Biochemist: What surface does this minibinder cover on its target, a DUF5615 domain-containing protein from Clostridia?

The target sequence is: MNFVADESVDRDIVIAIRSSGHMVTYVAEMEPGITDEVVLNLANKLQAVLITSDKDFGEIVFRQGRVAAGVVLVRLMALSQETKARLVAGELNKHLDELRGAFSVITRNRLRIRKMR

The 73-residue starting binder is: QSLQEADIYLVFSPETRKKWIKNDPTREEMREVYRKAKAKQPLPLEEDEMWLLLKSWIAQMQEEEAAKKKANQ

The two are predicted to dock like this:
Amino acid sequence: MNFVADESVDRDIVIAIRSSGHMVTYVAEMEPGITDEVVLNLANKLQAVLITSDKDFGEIVFRQGRVAAGVVLVRLMALSQETKARLVAGELNKHLDELRGAFSVITRNRLRIRKMR
Amino acid sequence: QSLQEADIYLVFSPETRKKWIKNDPTREEMREVYRKAKAKQPLPLEEDEMWLLLKSWIAQMQEEEAAKKKANQ
Repeated sequence: MNFVADESVDRDIVIAIRSSGHMVTYVAEMEPGITDEVVLNLANKLQAVLITSDKDFGEIVFRQGRVAAGVVLVRLMALSQETKARLVAGELNKHLDELRGAFSVITRNRLRIRKMR
Repeated sequence: QSLQEADIYLVFSPETRKKWIKNDPTREEMREVYRKAKAKQPLPLEEDEMWLLLKSWIAQMQEEEAAKKKANQ
């Protein structure tokens, strides 16, 4: 599956998702100055799910329908980077067929899914 | 998944891809190849989109190469 991760997502999370067999376009690998517009347009051209840890950004993008394949919001606190990475990769792989067109929230205890339609 | 690599393979030759996995390209180096390719056919990605995709693809290939070397030690 194709993902686009914005700069708010920890690098260890991106590495774990890539290691589980997915392509991840990671905004933090670019120079400063890449606009949200470029990121969102690329996500749609790739049919990629957006991953973000920025709650306000994730909600705006989903509400406006800017990423057709869906949005994943990562809300993890008080966990090691290794545990966060394993948990996110595990939840995404477990629910791959449910991510498209949905607003999915990963917390310490579960994945919550809301469909746009 | 194949869509992401297909865009890379459409524009950049095997020789160019191997070179850039070993030595990161500048944006201008990518731009020159992209402009020549776009002159020959329509491309689905704009230049800035291709640059973001290419940088991330190179980083992921470098991670895979590093993982292979570690596993072979």

Structural biologist: It covers strand residues and neighbouring helices, where the target's M23, M30, L42 and L46 offer hydrophobic surface among charged groups such as R18, E29 and K45. The binder's fourth helix supplies most of the contacts. All structures and binding outcomes here are computed predictions, not measurements.

Biochemist: Call the best design so far the reference. If I want tighter binding, is the binder edit L52A worth synthesizing?

Structural biologist: No, it is predicted to bind far worse. L52, in the fourth helix, rests against target T25, M30 and L42. With alanine there is no reliable bound arrangement, probably because a methyl group cannot fill that space.

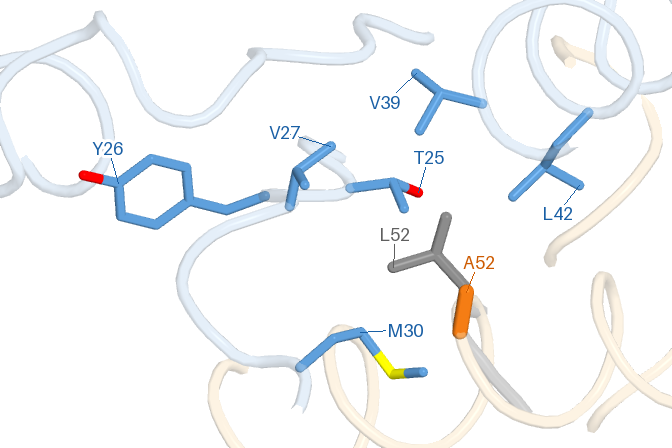
L52A is laid onto the reference pose near target T25, M30 and L42, with the old side chain gray, the new one orange and target residues blue. The close-ups each come from a single predicted structure, whose polar contacts are dashed; the text goes by what most predictions agree on, which may be fewer bonds.

Biochemist: I only have budget for improvements. Does L3M qualify?

Structural biologist: It doesn't; predicted binding is flat. In the first helix, leucine grazes target Q47, while methionine brushes N2, K45 and L46. Neither engages much, and leucine stays.

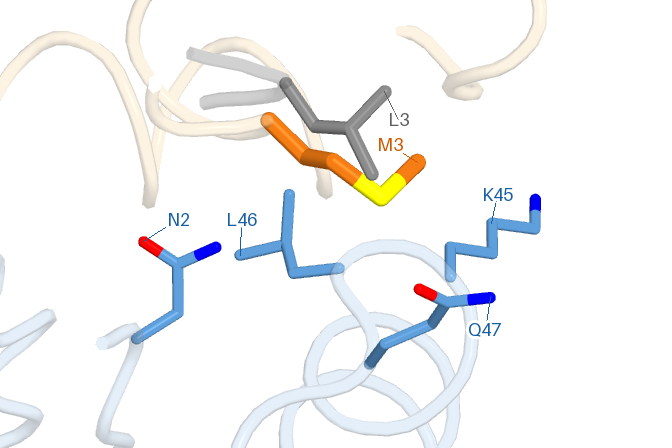
L3M is shown with target N2, K45, L46 and Q47.

Biochemist: Does E49M retain less affinity than the reference?

Structural biologist: Yes, far less is predicted. The fourth helix's E49 lies against target L42 and forms a salt bridge with K45. Methionine lacks the charge for that bridge, which may be why the variant cannot be placed with confidence.

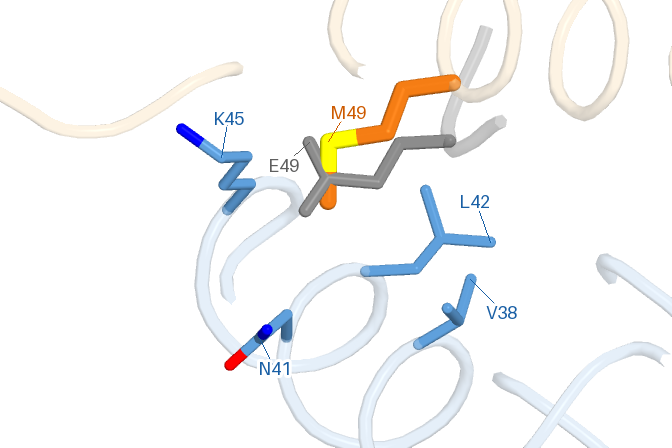
E49M is shown with target L42 and K45.

Biochemist: Is P44Y worth making?

Structural biologist: No, expect much weaker binding. P44 sits in a binder loop, and its backbone hydrogen-bonds to target K45. The tyrosine variant has no dependable pose; perhaps proline's rigidity holds the loop in shape.

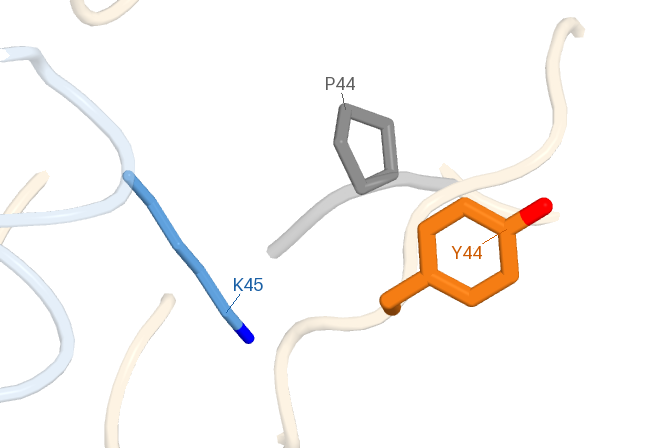
P44Y is overlaid on the reference pose beside target K45.

Biochemist: Does S56T earn a place in my budget?

Structural biologist: No, predicted binding falls sharply. S56, on the fourth helix, nestles against target T25 and hydrogen-bonds to the target's Y26 backbone and E29. Threonine keeps the hydroxyl, yet its complex is uncertain, suggesting that its extra methyl does not fit.

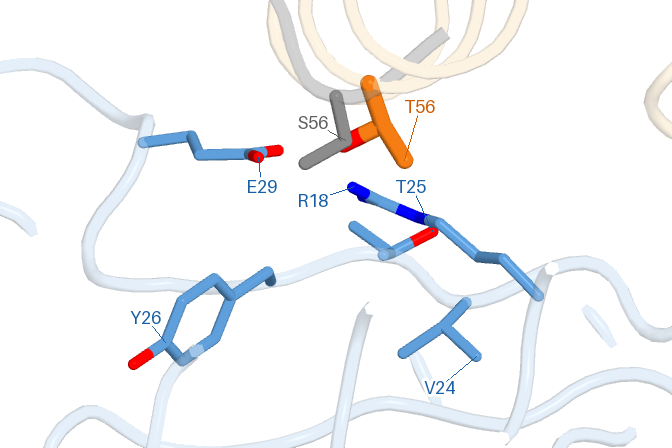
S56T is shown with target T25, Y26 and E29.

Biochemist: Does L53R lose affinity?

Structural biologist: Yes, the predicted loss is large. L53, on the same helix, touches target L46. Arginine brings bulk and charge to a hydrophobic contact, a plausible reason why no convincing complex emerges.

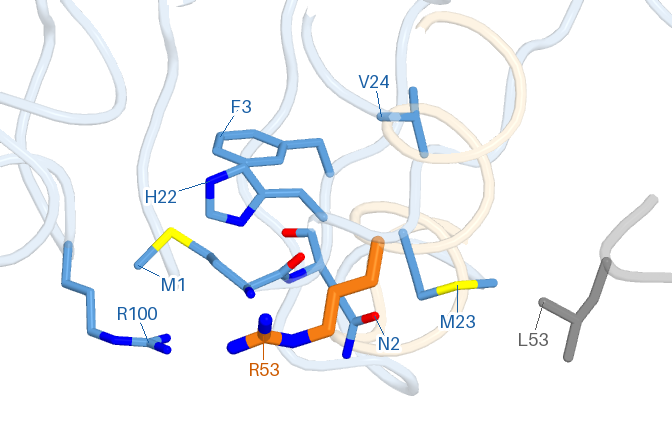
L53R is laid onto the reference pose near target N2, M23 and V24.

Biochemist: Would you synthesize S56K?

Structural biologist: No, it is expected to bind far worse, and its placement is unresolved. Lysine removes serine's hydroxyl and probably crowds the close approach to target T25 and Y26, even with the target's acidic E29 nearby.

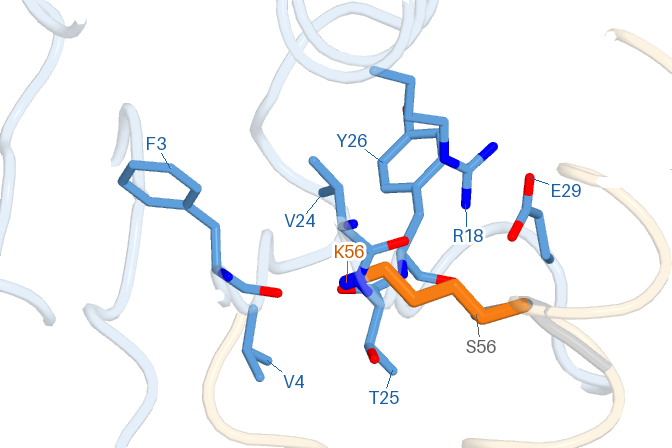
S56K is overlaid on the reference pose near target R18, T25, Y26 and E29.

Biochemist: Does A59Y qualify for funding?

Structural biologist: It doesn't; computed binding drops steeply. This fourth-helix alanine sits against target E29. Tyrosine gives no trustworthy pose, so I can only infer that its ring needs too much room.

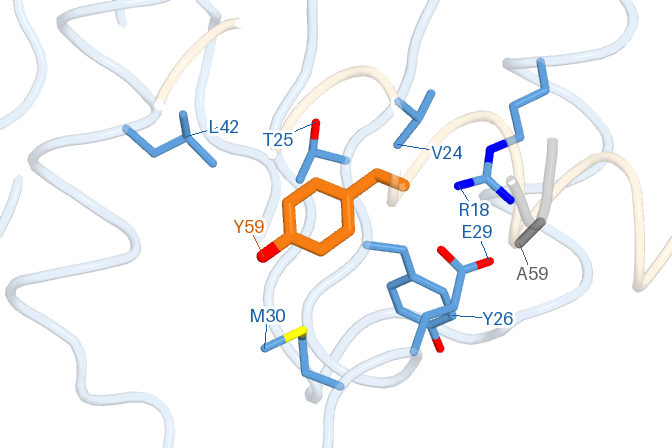
A59Y is laid onto the reference pose near target Y26, E29 and M30.

Biochemist: Does E29Q, at the binder's own E29, retain less affinity?

Structural biologist: No, it is predicted to hold more, and becomes the reference. Neither residue at this third-helix position touches the target consistently, so the contacts don't explain the gain.

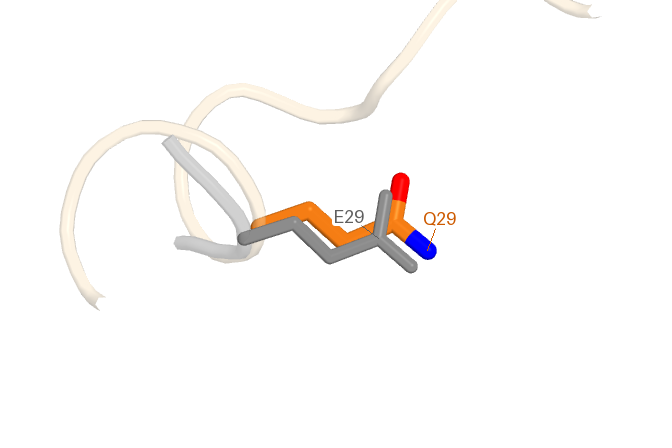
The binder's E29Q is shown with no target residue close enough to draw.

Biochemist: On that background, is E49K worth synthesizing?

Structural biologist: No, predicted binding is far worse, with no settled pose. Lysine replaces the salt bridge to target K45 with a like charge. Since neutral methionine also fares badly, losing the carboxylate may be enough to explain both trials.

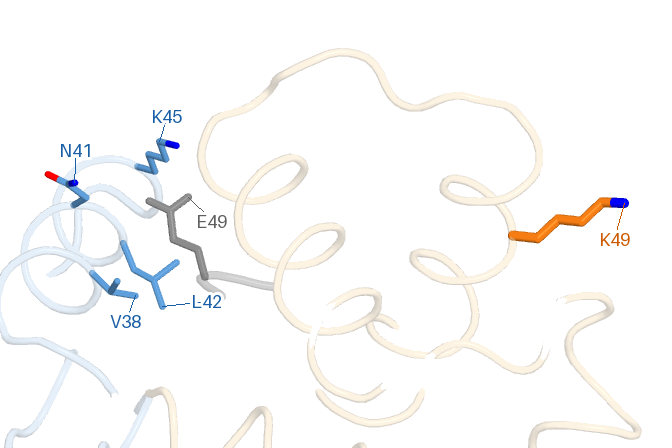
E49K is overlaid on the reference pose near target L42 and K45.

Biochemist: Does D7Y make my budget?

Structural biologist: It qualifies; predicted binding goes up. D7, in the first helix, has no lasting target contact, whereas tyrosine leans on target L46 and hydrogen-bonds to the K45 backbone. A ring tipped with a hydroxyl seems well suited to that mixed surface.

Elsewhere, binder L52 gains contact with target V27 and binder S56 gains a backbone hydrogen bond to target R18, while binder K55 leaves target M30. The reference is now D7Y/E29Q.

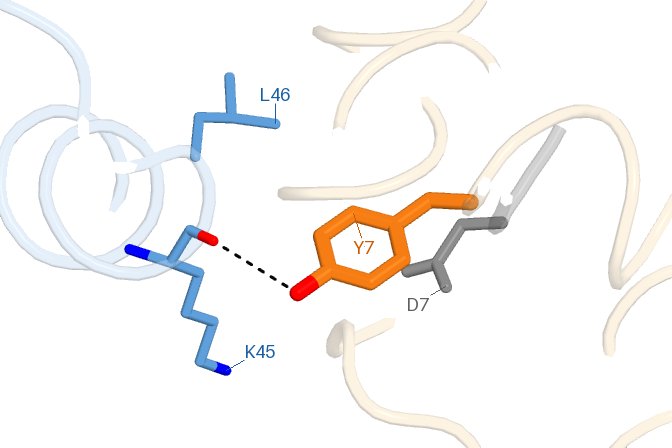
D7Y is shown with target K45 and L46.

Biochemist: Does Q60F hold less affinity than that reference?

Structural biologist: Yes, much less in the prediction. Q60, on the fourth helix, hydrogen-bonds to target R18 and the backbone of H22 and V24. Phenylalanine keeps the packing against target R18 and M23 but loses those bonds, which likely accounts for the drop. The binder's newly gained L52 and S56 contacts also disappear.

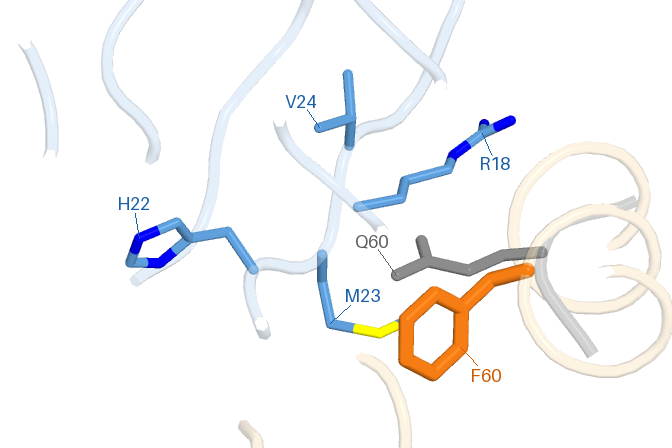
Q60F is shown with target R18, H22, M23 and V24.

Biochemist: Is Q4T worth making for tighter binding?

Structural biologist: Yes, likely worth it; predicted binding improves. In the first helix, Q4 touches target M23 and L46 and hydrogen-bonds to T25. Threonine keeps only M23 of these and bonds to target N2 instead, while binder K55 regains target M30. The shorter side chain may let the binder seat better. The reference becomes Q4T/D7Y/E29Q.

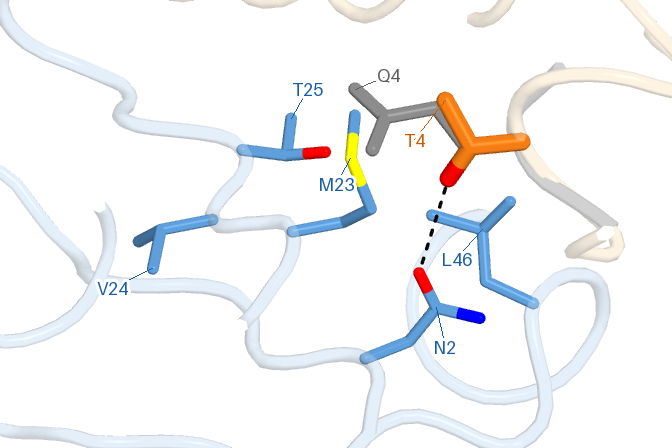
Q4T is shown with target N2, M23, T25 and L46.

Biochemist: Should my budget cover L3W?

Structural biologist: No, modelled binding goes down. In this reference, L3 rests on target L46 and Q47. Tryptophan keeps both and adds a hydrogen bond to Q47, but binder K55 loses target M30. The larger ring may shift the binder enough to outweigh the added bond.

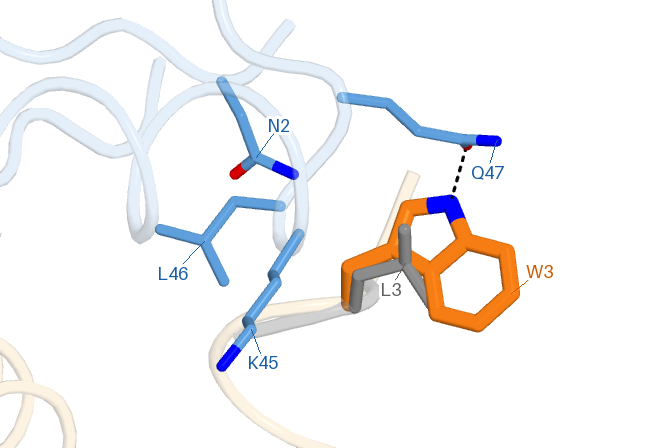
L3W is shown with target L46 and Q47.

Biochemist: Does S56I retain less affinity?

Structural biologist: Yes, far less is expected, and no clear binding mode appears. Isoleucine cannot make serine's side-chain hydrogen bonds to target Y26 and E29. Like threonine and lysine, it is larger than serine, so limited space is the simplest shared explanation.

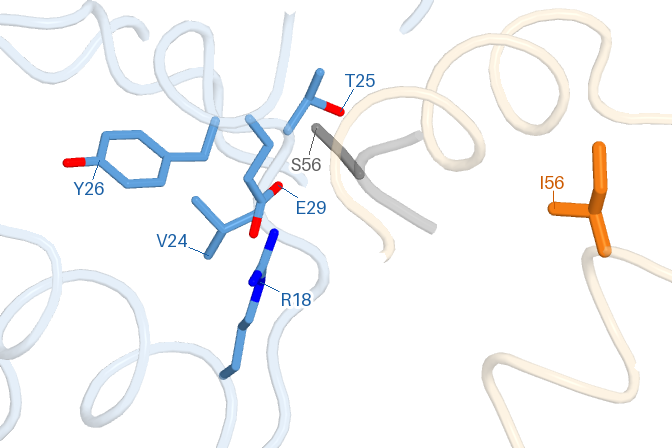
S56I is laid onto the reference pose near target T25, Y26 and E29.

Biochemist: Is M61Q worth synthesizing?

Structural biologist: Probably not; predicted binding looks unchanged. Neither residue at this fourth-helix position holds a contact with the target. Binder W57 picks up target M23 without evident benefit, so the reference stands.

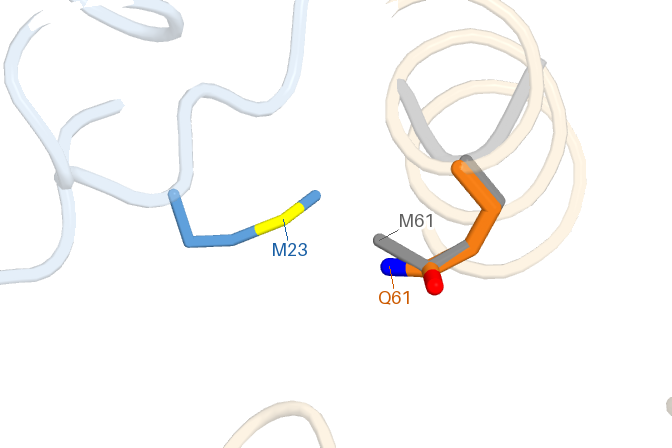
M61Q is shown with target M23.

Biochemist: Which design comes out best overall?

Structural biologist: Q4T/D7Y/E29Q, which is predicted to bind far better than the start and has a confidently modelled interface.

Its sequence is: QSLTEAYIYLVFSPETRKKWIKNDPTREQMREVYRKAKAKQPLPLEEDEMWLLLKSWIAQMQEEEAAKKKANQ

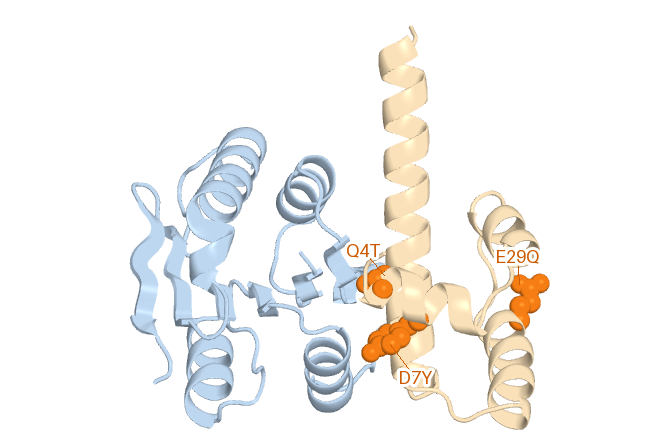
The final complex shows the target in pale blue and the binder in pale orange, with the Q4T/D7Y/E29Q side chains as orange spheres.

Biochemist: What does this target want from a binder?

Structural biologist: The predictions favor a fourth helix with hydrophobic L52 and L53 against target M30, L42 and L46, and acidic E49 paired with target K45. That helix also seems to need small side chains at S56 and A59, and Q60's amide for bonding to target R18 and the nearby backbone. Proline is preferred at loop position 44.

On the first helix, they favor threonine at 4 beside target N2, tyrosine at 7 reaching target K45 and L46, and leucine over tryptophan at 3. Glutamine at binder position 29 helps for reasons that remain unclear.

They argue against enlarging binder positions 56 or 59, shrinking 52, putting arginine at 53, removing the acid at 49, or giving up Q60's hydrogen bonds for packing alone.